# Side-chain replacements in an antibody Fv modeled against chicken prolyl 3-hydroxylase 1

The starting design was an antibody Fv that sat with both chains against a largely loop-built surface of prolyl 3-hydroxylase 1 (P3H1) from Gallus gallus. All structures were computed, and every binding outcome was predicted from the modeled interface rather than measured.

Target sequence: SHLVCRTAIDEKQEGRSDNSHEVHVDNCILNAEALVCVKEPPAYTFRDYSAILYLNGDFEGGAFYFTELDAKTQTAEVQPQCGRAVGFSSGSENPHGVKAVTKGQRCAIALWFTL

Starting design: VH: QVQLQQSGPRLVRPSQTLSLTCAISGDSVSSNSAAWSWIRQSPSRGLEWLGRTYYRSKWYNYYAVSVKSRITVNPDTSRNQFTLQLNSVTPEDTALYYCARDYPEYWAFDIWGQGTLVTVSS VL: QSALTQPASVSGSPGQSITISCTGTSSDVGGYNYVSWYQQHPDKAPKVLLYEVSNRPSGVSSRFSGSKSGNTASLTISGLQAEDQADYHCSSYTSSKTYVFGGGTKLTVL

Folding the sequences together gives this model.
């Protein structure tokens, strides 16, 4: 498991460059321009499932979102809420990122499972 | 806390082999969460990644094209360290050498050794 | 082999914001979100400031921010302070399964 906290620092947000986590895949190396995700070390290829558990919800921004392999086309979004969990397969079907935290502090636990 | 401590000679003659050692404390060289790199720095070329070793069910090694024919990075699990071996050195290999933890979660070098200045001259 | 291009030097006054660019190709900065930035004071090892384009490790000031557009990544330092005077290096993962670094930028605080 892994505790992750991100605090908002600038009340003005400009462009996509200020995401809390850029889009990635948990068990492969994503090349969004070539639209491939290569499952090979040193990526954590042994991760089969991933989960995020939100520890709080008293912040703004910081939404967890999924994309296509292009790392740009959003396919789903999960709003943070204390006690909410997001579970997903760790592979190339689920590129994901975290949007900028614009107020307060977002804290979550990341979990990875090997089957 | 993870620390990297380097050791090795500061002077190497042309055509000889440069050998440096990086001892790891607070982590394991065989950790499935890390990789271990050598990086050097010179005024003319700046920072230059040389190669890495890591363990994922077996040992993997990747090297920069510029040194691939001359470099070996070896893990030593019993001493919890990894070594750089660079063969057939020339004065162009004079540089400040660093070992670093290549942390795949970050895809970045989050822990660095103290650096070893190696001079290659006759 | 491929170096990322950074300006050789930049300068700014206390309190100002400055930006350092890092330009690569579609095979590195353009293709991957695995761009990192390092601060290096004289006689010290580099210290990671940002990873994955814009993420700050614990303990790094919020005055440091990062972004990427196309083949160019940028490091912005807001509220410039005297201790920010240092060399700054960018790095990227490449399609050849290697890392490349920029040439480095010397920041002078006036």
């Amino acid at each position: 498991s892994h505790l992750v906290c991100r605090t908002a620092i600038d009340e003005k947000q400009e462009g996509r460059s200020d995401n809390s986590h850029e889009v990635h895949v948990d068990n492969c190396i994503l090349n969004a321009e070539a639209l491939v995700c290569v499952k090979e070390p040193p990526a954590y290829t042994f991760r089969d499932y991933s989960a995020i558990l939100y520890l709080n919800g008293d912040f703004e921004g910081g939404a967890f979102y999924f994309t296509e392999l292009d790392a740009k086309t959003q396919t789903a979004e999960v709003q943070p809420q204390c006690g909410r969990a997001v579970g997903f397969s760790s592979g190339s079907e689920n590129p994901h990122g975290v949007k900028a935290v614009t107020k307060g502090q977002r804290c979550a636990i990341a979990l990875w499972f090997t089957l | 806390q993870v620390q990297l401590q380097q050791s090795g000679p500061r002077l190497v003659r042309p055509s000889q082999t440069l050998s440096l050692t990086c001892a790891i404390s607070g982590d394991s060289v065989s950790s499935n969460s890390a990789a271990w790199s050598w990086i050097r720095q010179s005024p003319s070329r700046g920072l230059e990644w040389l190669g890495r070793t890591y363990y994922r069910s077996k040992w993997y090694n990747y090297y920069a094209v510029s040194v691939k024919s001359r470099i070996t990075v070896n893990p030593d699990t019993s001493r919890n360290q990894f070594t750089l071996q660079l063969n057939s050195v020339t004065p162009e290999d004079t540089a400040l050498y660093y070992c670093a933890r290549d942390y795949p979660e970050y895809w970045a070098f989050d822990i660095w050794g103290q650096g070893t200045l190696v001079t290659v001259s006759s | 082999q491929s170096a990322l291009t950074q300006p050789a030097s930049v300068s700014g006054s206390p309190g100002q914001s400055i930006t350092i660019s890092c330009t690569g190709t579609s095979s590195d900065v353009g293709g991957y979100n695995y761009v990192s930035w390092y601060q290096q004071h004289p006689d010290k090892a580099p210290k990671v400031l940002l990873y994955e384009v814009s993420n700050r490790p614990s303990g790094v000031s919020s005055r440091f921010s990062g972004s990427k557009s196309g083949n160019t990544a940028s490091l912005t330092i807001s509220g410039l302070q005297a201790e920010d005077q240092a060399d700054y290096h960018c790095s990227s993962y490449t399609s050849s399964k290697t890392y490349v670094f920029g040439g480095g930028t010397k920041l002078t605080v006036l």

Binder residues carry the prefix H: (heavy chain) or L: (light chain), and target residues have none. Numbering is sequential along each chain.

The heavy chain covered the target loop from Pro41 to Arg47. H:Arg52, H:Tyr54, H:Arg56 and H:Tyr60 of CDR-H2 gathered around Pro41 and Pro42. In CDR-H3, H:Pro104 lay against Pro42 and Tyr44, H:Glu105 formed a salt bridge with Arg47, and H:Trp107 spanned Ile29, Pro42 and Ala43. In the light chain, L:Tyr32 rested on the strand from Ile29 to Asn31, CDR-L2 met Asn19 and Glu22, and L:Lys97 paired with Glu40.

(1) H:E105F+L:V53H+L:N55L was predicted to weaken binding greatly. No reliable pose emerged, so new contacts could not be assigned. Phenylalanine could not have kept the salt bridge from H:Glu105 to Arg47, a plausible cost. However, L:Val53, which had leaned on Glu22, and the peripheral L:Asn55 changed too, so the cause was not isolated. The starting design was retained.

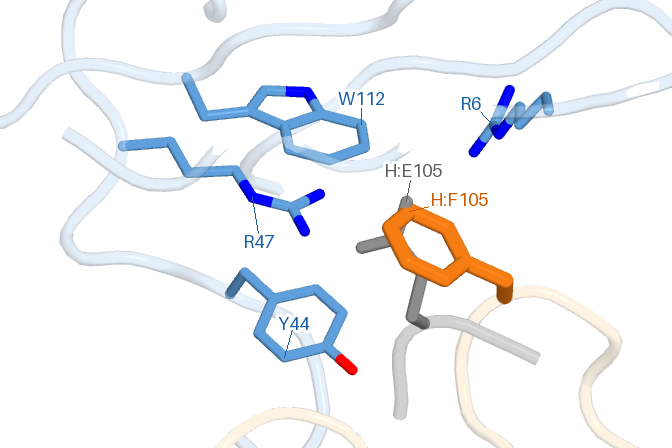
H:E105F is shown with target Arg6, Tyr44, Arg47 and Trp112, with the old side chain in gray, the new one in orange and target residues in blue. In every panel, a dashed line is a polar contact in that particular model; the text goes by what most predictions agree on, which may be fewer bonds.

(2) Predicted affinity rose with H:Y62D+L:N33H+L:S54T, which became the best design so far. The framework residue H:Asp62 grazed Pro42, whereas the tyrosine had made no steady contact. L:His33 stayed against Glu22 but lost the hydrogen bond to the Val23 backbone, and L:Thr54 gave up those to Asn19 and Glu22. Elsewhere, L:Glu52 gained a hydrogen bond to His21, and H:Tyr54 lost its bond to the Pro41 backbone. These changes, mostly losses, did not explain the improvement.

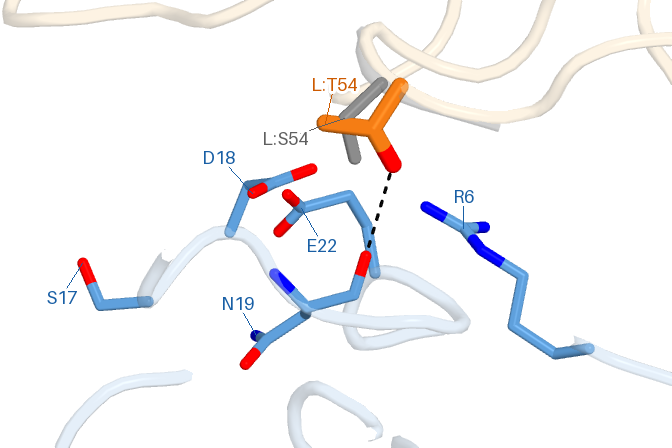
L:S54T is shown with target Arg6, Ser17, Asp18, Asn19 and Glu22.

(3) H:R52L+H:R56L+L:G31D+L:H33D+L:N55W gave a far poorer predicted binder and was discarded. The Fv could not be placed with confidence. Both arginines had lain against the target's proline pair, and a leucine side chain could not replace the hydrogen bond from H:Arg56 to the Pro42 backbone. Aspartate may have been repelled by Glu22 at L:33, or may have disturbed the main-chain bond between L:Gly31 and Ala32. Tryptophan also added bulk near Arg6 and Ser20. These possible causes could not be separated.

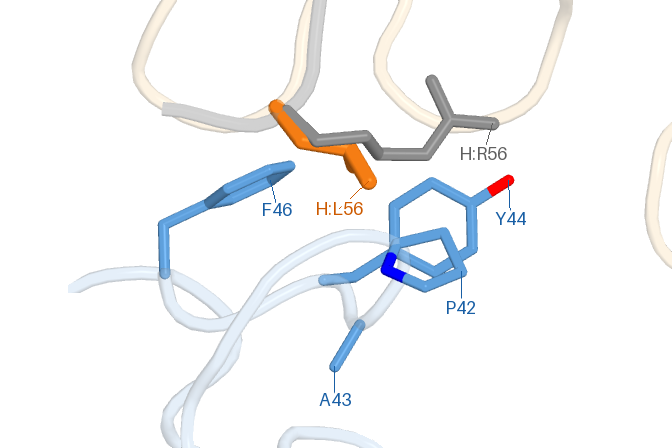
H:R56L is shown with target Pro42, Ala43, Tyr44 and Phe46, with the old binder laid onto the new pose.

(4) With H:Y54M+H:Y60M+L:Y32H, predicted affinity fell sharply, and design 2 remained the best design so far. The methionines still reached the prolines, although aromatic rings generally stack better on proline than flexible chains do. L:His32 only brushed Leu30, where tyrosine had covered Ile29, Leu30 and Asn31. The hydrogen bonds from L:Gly31 to Ala32 and from H:Arg56 to Pro42 also disappeared, and new contacts with Val23, His24 and Phe46 did not compensate. Loosening at the strand was a likely, though unproven, contributor.

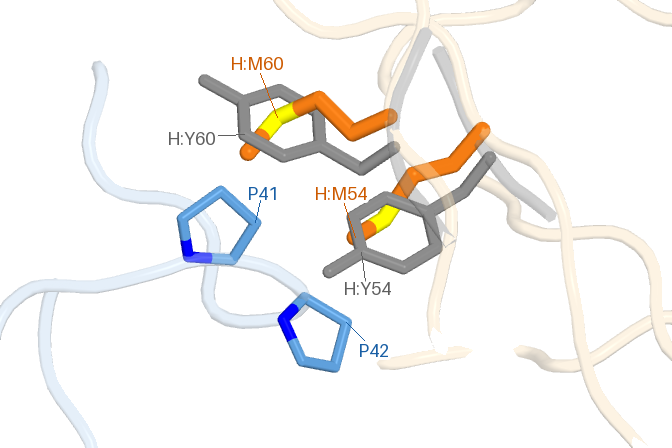
H:Y54M+H:Y60M is shown with target Pro41 and Pro42.

(5) H:Y106D+L:S26R+L:H33N+L:T54S+L:R56E was predicted to strengthen binding slightly and was carried forward. The returns to L:Asn33 and L:Ser54 restored hydrogen bonds to the Val23 and Asn19 backbones, leaving only H:Y62D from design 2. L:Glu56 formed a salt bridge with Arg16, where arginine had brought like charges together, and L:Arg26 formed another with Glu33. H:Asp106, like the tyrosine before it, had no steady partner. Better charge matching may have helped, but no replacement could be credited alone.

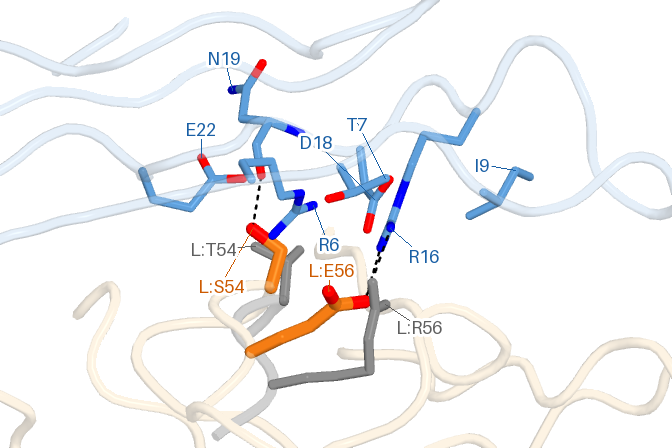
L:T54S+L:R56E is shown with target Arg6, Thr7, Ile9, Arg16, Asp18, Asn19 and Glu22.

(6) H:E105Y+H:D106E was a poorer predicted binder and was not kept. H:Tyr105 preserved the backbone hydrogen bond to Tyr44 and the contacts with Tyr44 and Trp112, but merely lay against Arg47 instead of pairing with its charge. Neither acid at H:106 engaged the target steadily. The lost salt bridge was thus the likeliest cause, consistent with design 1.

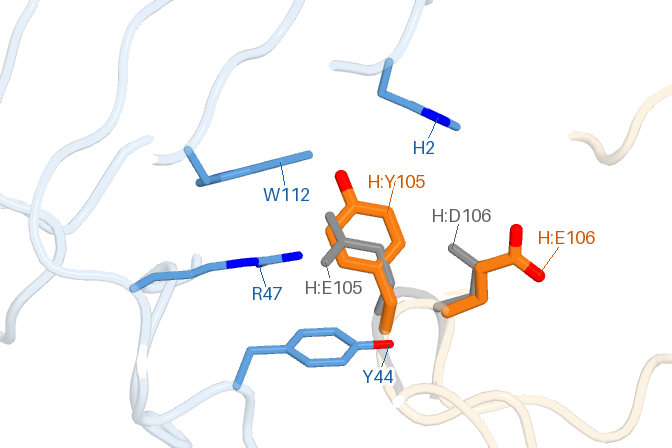
H:E105Y+H:D106E is shown with target His2, Tyr44, Arg47 and Trp112.

(7) H:Y54V+L:K97R left predicted affinity about the same and was not adopted. L:Arg97 maintained the salt bridge with Glu40, suggesting that either positive side chain would serve. The smaller H:Val54 touched Pro42 but no longer Pro41, while H:Arg56 gained contacts with Ala43 and Tyr44 that may have offset this loss.

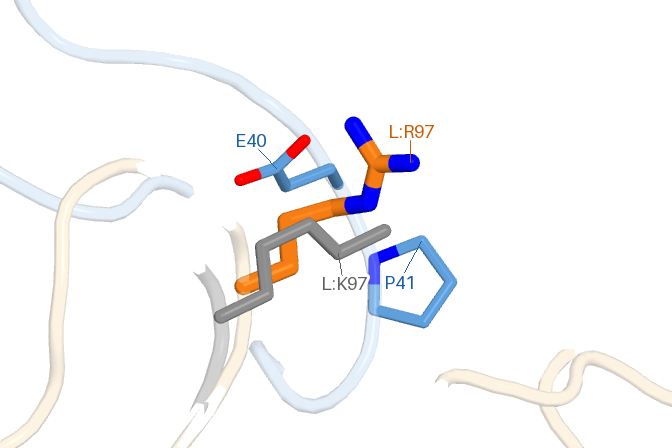
L:K97R is shown with target Glu40 and Pro41.

(8) The single reversion H:D106Y raised predicted affinity slightly and gave the best design so far. Neither residue contacted the target steadily, so the effect may have been indirect, perhaps through the shape or charge of CDR-H3. H:Arg56 settled against Pro42, and L:Glu52 switched its hydrogen bond from His21 to His24.

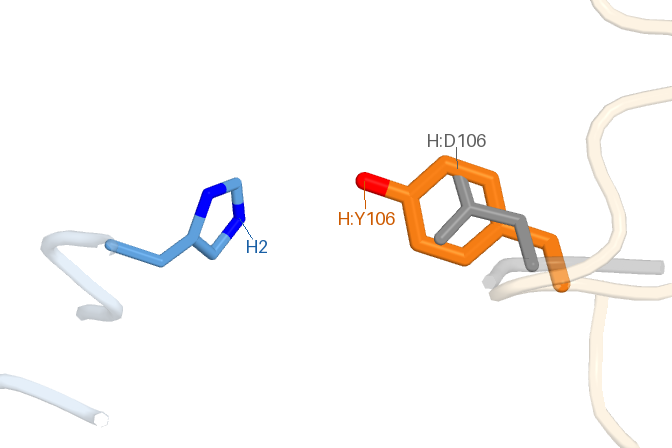
H:D106Y is shown with target His2.

(9) L:R26S+L:V53T was predicted to bind about as well as design 8, which was retained. Serine largely withdrew from Glu33, against which the arginine had rested without a salt bridge, and threonine scarcely reached Glu22. New hydrogen bonds, including H:Tyr106 to His2 and L:Ser54 to Glu22, may have balanced these losses.

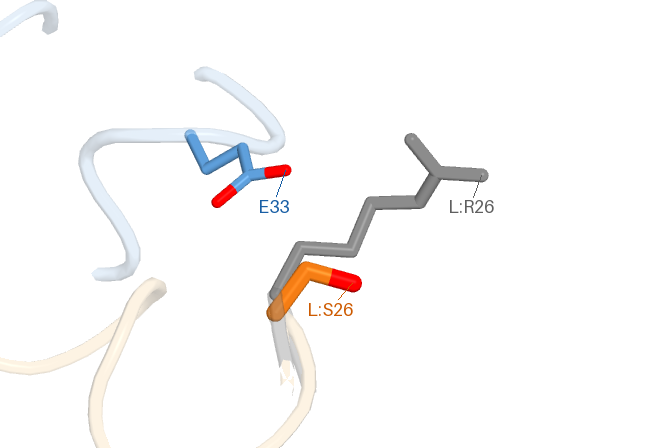
L:R26S is shown with target Glu33.

(10) Predicted affinity hardly moved with L:R26S+L:N55Y, and the pair was set aside. L:Tyr55 lost the asparagine's hydrogen bond to His21 but laid its ring against both His21 and Val4, apparently an even trade. The Glu33 contact again faded without evident cost, suggesting that L:Arg26 contributed little.

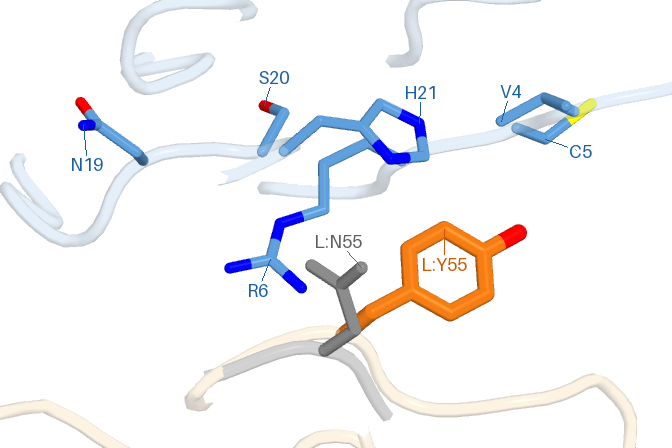
L:N55Y is shown with target Val4, Cys5, Arg6, Asn19, Ser20 and His21.

(11) H:Y103W made no appreciable difference to predicted binding and was not kept. Both rings only skimmed Tyr44, so the larger one added no useful contact.

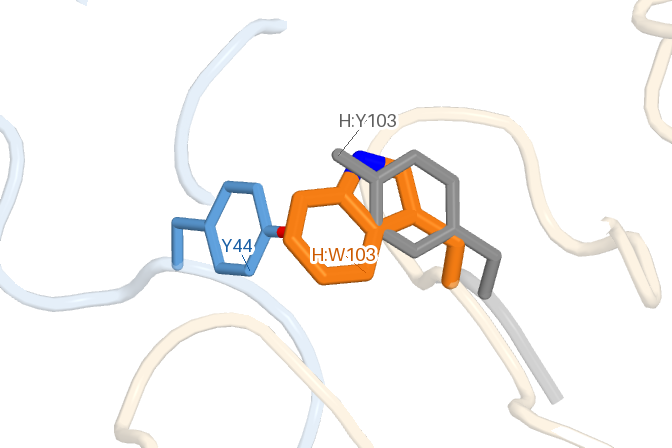
H:Y103W is shown with target Tyr44.

(12) L:N55Y alone left predicted affinity essentially unchanged, and design 8 remained the best design so far. As in design 10, tyrosine exchanged the hydrogen bond to His21 for a broader contact extending to Val4. New hydrogen bonds from the framework residue L:Ser62 to Asp10 brought no net gain.

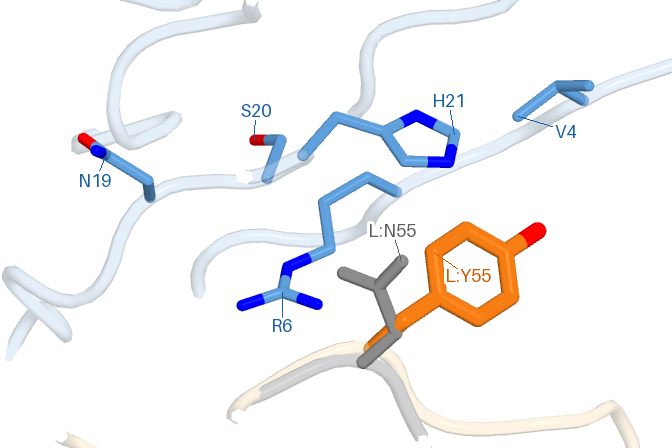
L:N55Y is shown with target Val4, Arg6, Asn19, Ser20 and His21.

(13) H:A34Y+L:V53T+L:N55Y was a better predicted binder and became the best design so far. L:Thr53 lay against His21 as well as Glu22, while L:Tyr55 left His21 and only grazed Ser20. Neither alanine nor tyrosine at H:34 made steady target contact. Because the light-chain replacements had appeared separately in neutral designs, the gain may have come from their combination or from H:Tyr34 supporting the binding loops. The contacts did not settle this.

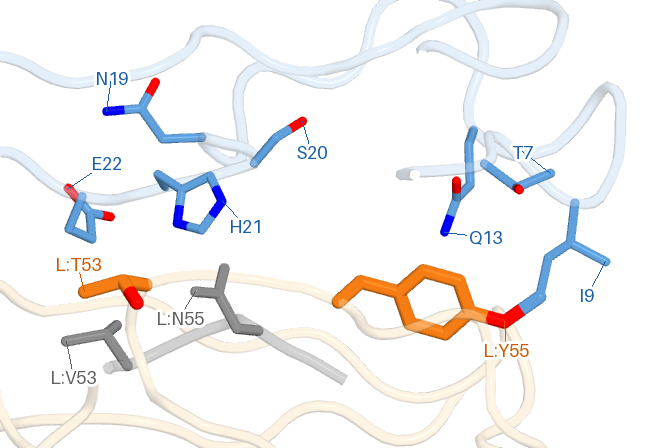
L:N55Y+L:V53T is shown with target Thr7, Ile9, Gln13, Asn19, Ser20, His21 and Glu22.

(14) H:P104I+H:W107S was predicted to weaken binding severely and was discarded. No dependable pose was found. Serine could not have supplied the broad surface that H:Trp107 presented to Ile29, Pro42 and Ala43, and removing H:Pro104 may have relaxed the loop that met Pro42 and Tyr44. Either or both could have been responsible.

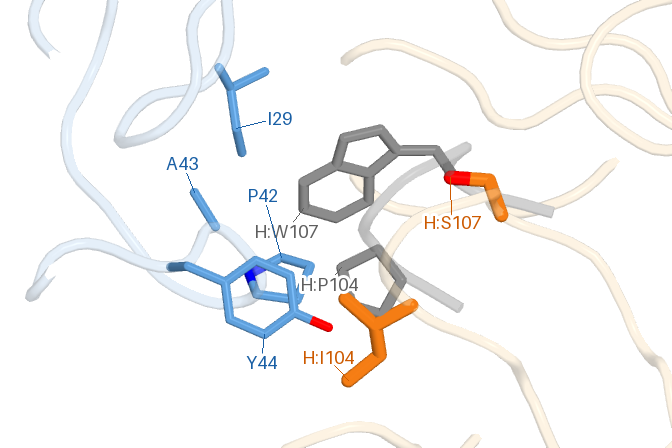
H:P104I+H:W107S is shown with target Ile29, Pro42, Ala43 and Tyr44.

Design 13 was the best overall, a far better predicted binder than the start, with a confidently modeled interface. It carried H:A34Y+H:Y62D+L:S26R+L:V53T+L:N55Y+L:R56E.

Final design: VH: QVQLQQSGPRLVRPSQTLSLTCAISGDSVSSNSYAWSWIRQSPSRGLEWLGRTYYRSKWYNDYAVSVKSRITVNPDTSRNQFTLQLNSVTPEDTALYYCARDYPEYWAFDIWGQGTLVTVSS VL: QSALTQPASVSGSPGQSITISCTGTRSDVGGYNYVSWYQQHPDKAPKVLLYETSYEPSGVSSRFSGSKSGNTASLTISGLQAEDQADYHCSSYTSSKTYVFGGGTKLTVL

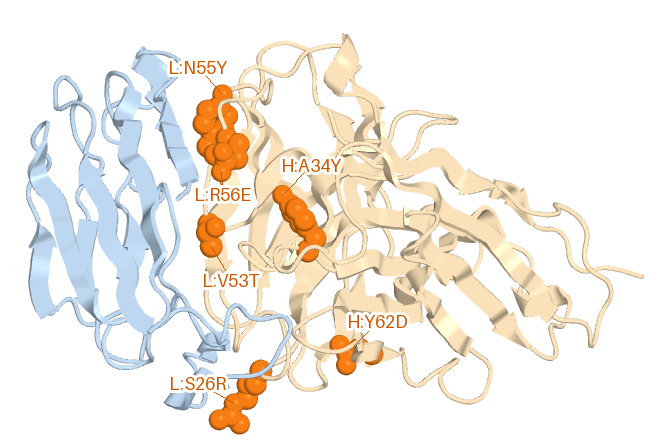
The final complex is shown with the target in pale blue, the binder in pale orange and side chains that differ from the start as orange spheres.

Overall, the predictions favored preserving the center of the interface and adjusting its edges. The surface formed by Ile29 and Pro41 to Tyr44 was best matched by rings at H:Pro104, H:Trp107, H:Tyr60 and L:Tyr32, with H:Arg52 and H:Arg56 alongside the prolines and L:Gly31 bonded to Ala32. Favored designs also matched charges, with an acid at H:105 for Arg47, lysine or arginine at L:97 for Glu40 and, less certainly, an acid at L:56 near Arg16. Positions H:54, H:103, L:26, L:53 and L:55 tolerated some variation, and tyrosine was slightly preferred to aspartate at H:106. The predictions disfavored designs that put an aromatic residue at H:105, shrank H:Trp107 or L:Tyr32, or replaced the CDR-H2 arginines with leucine, although each of these was tested only alongside other replacements.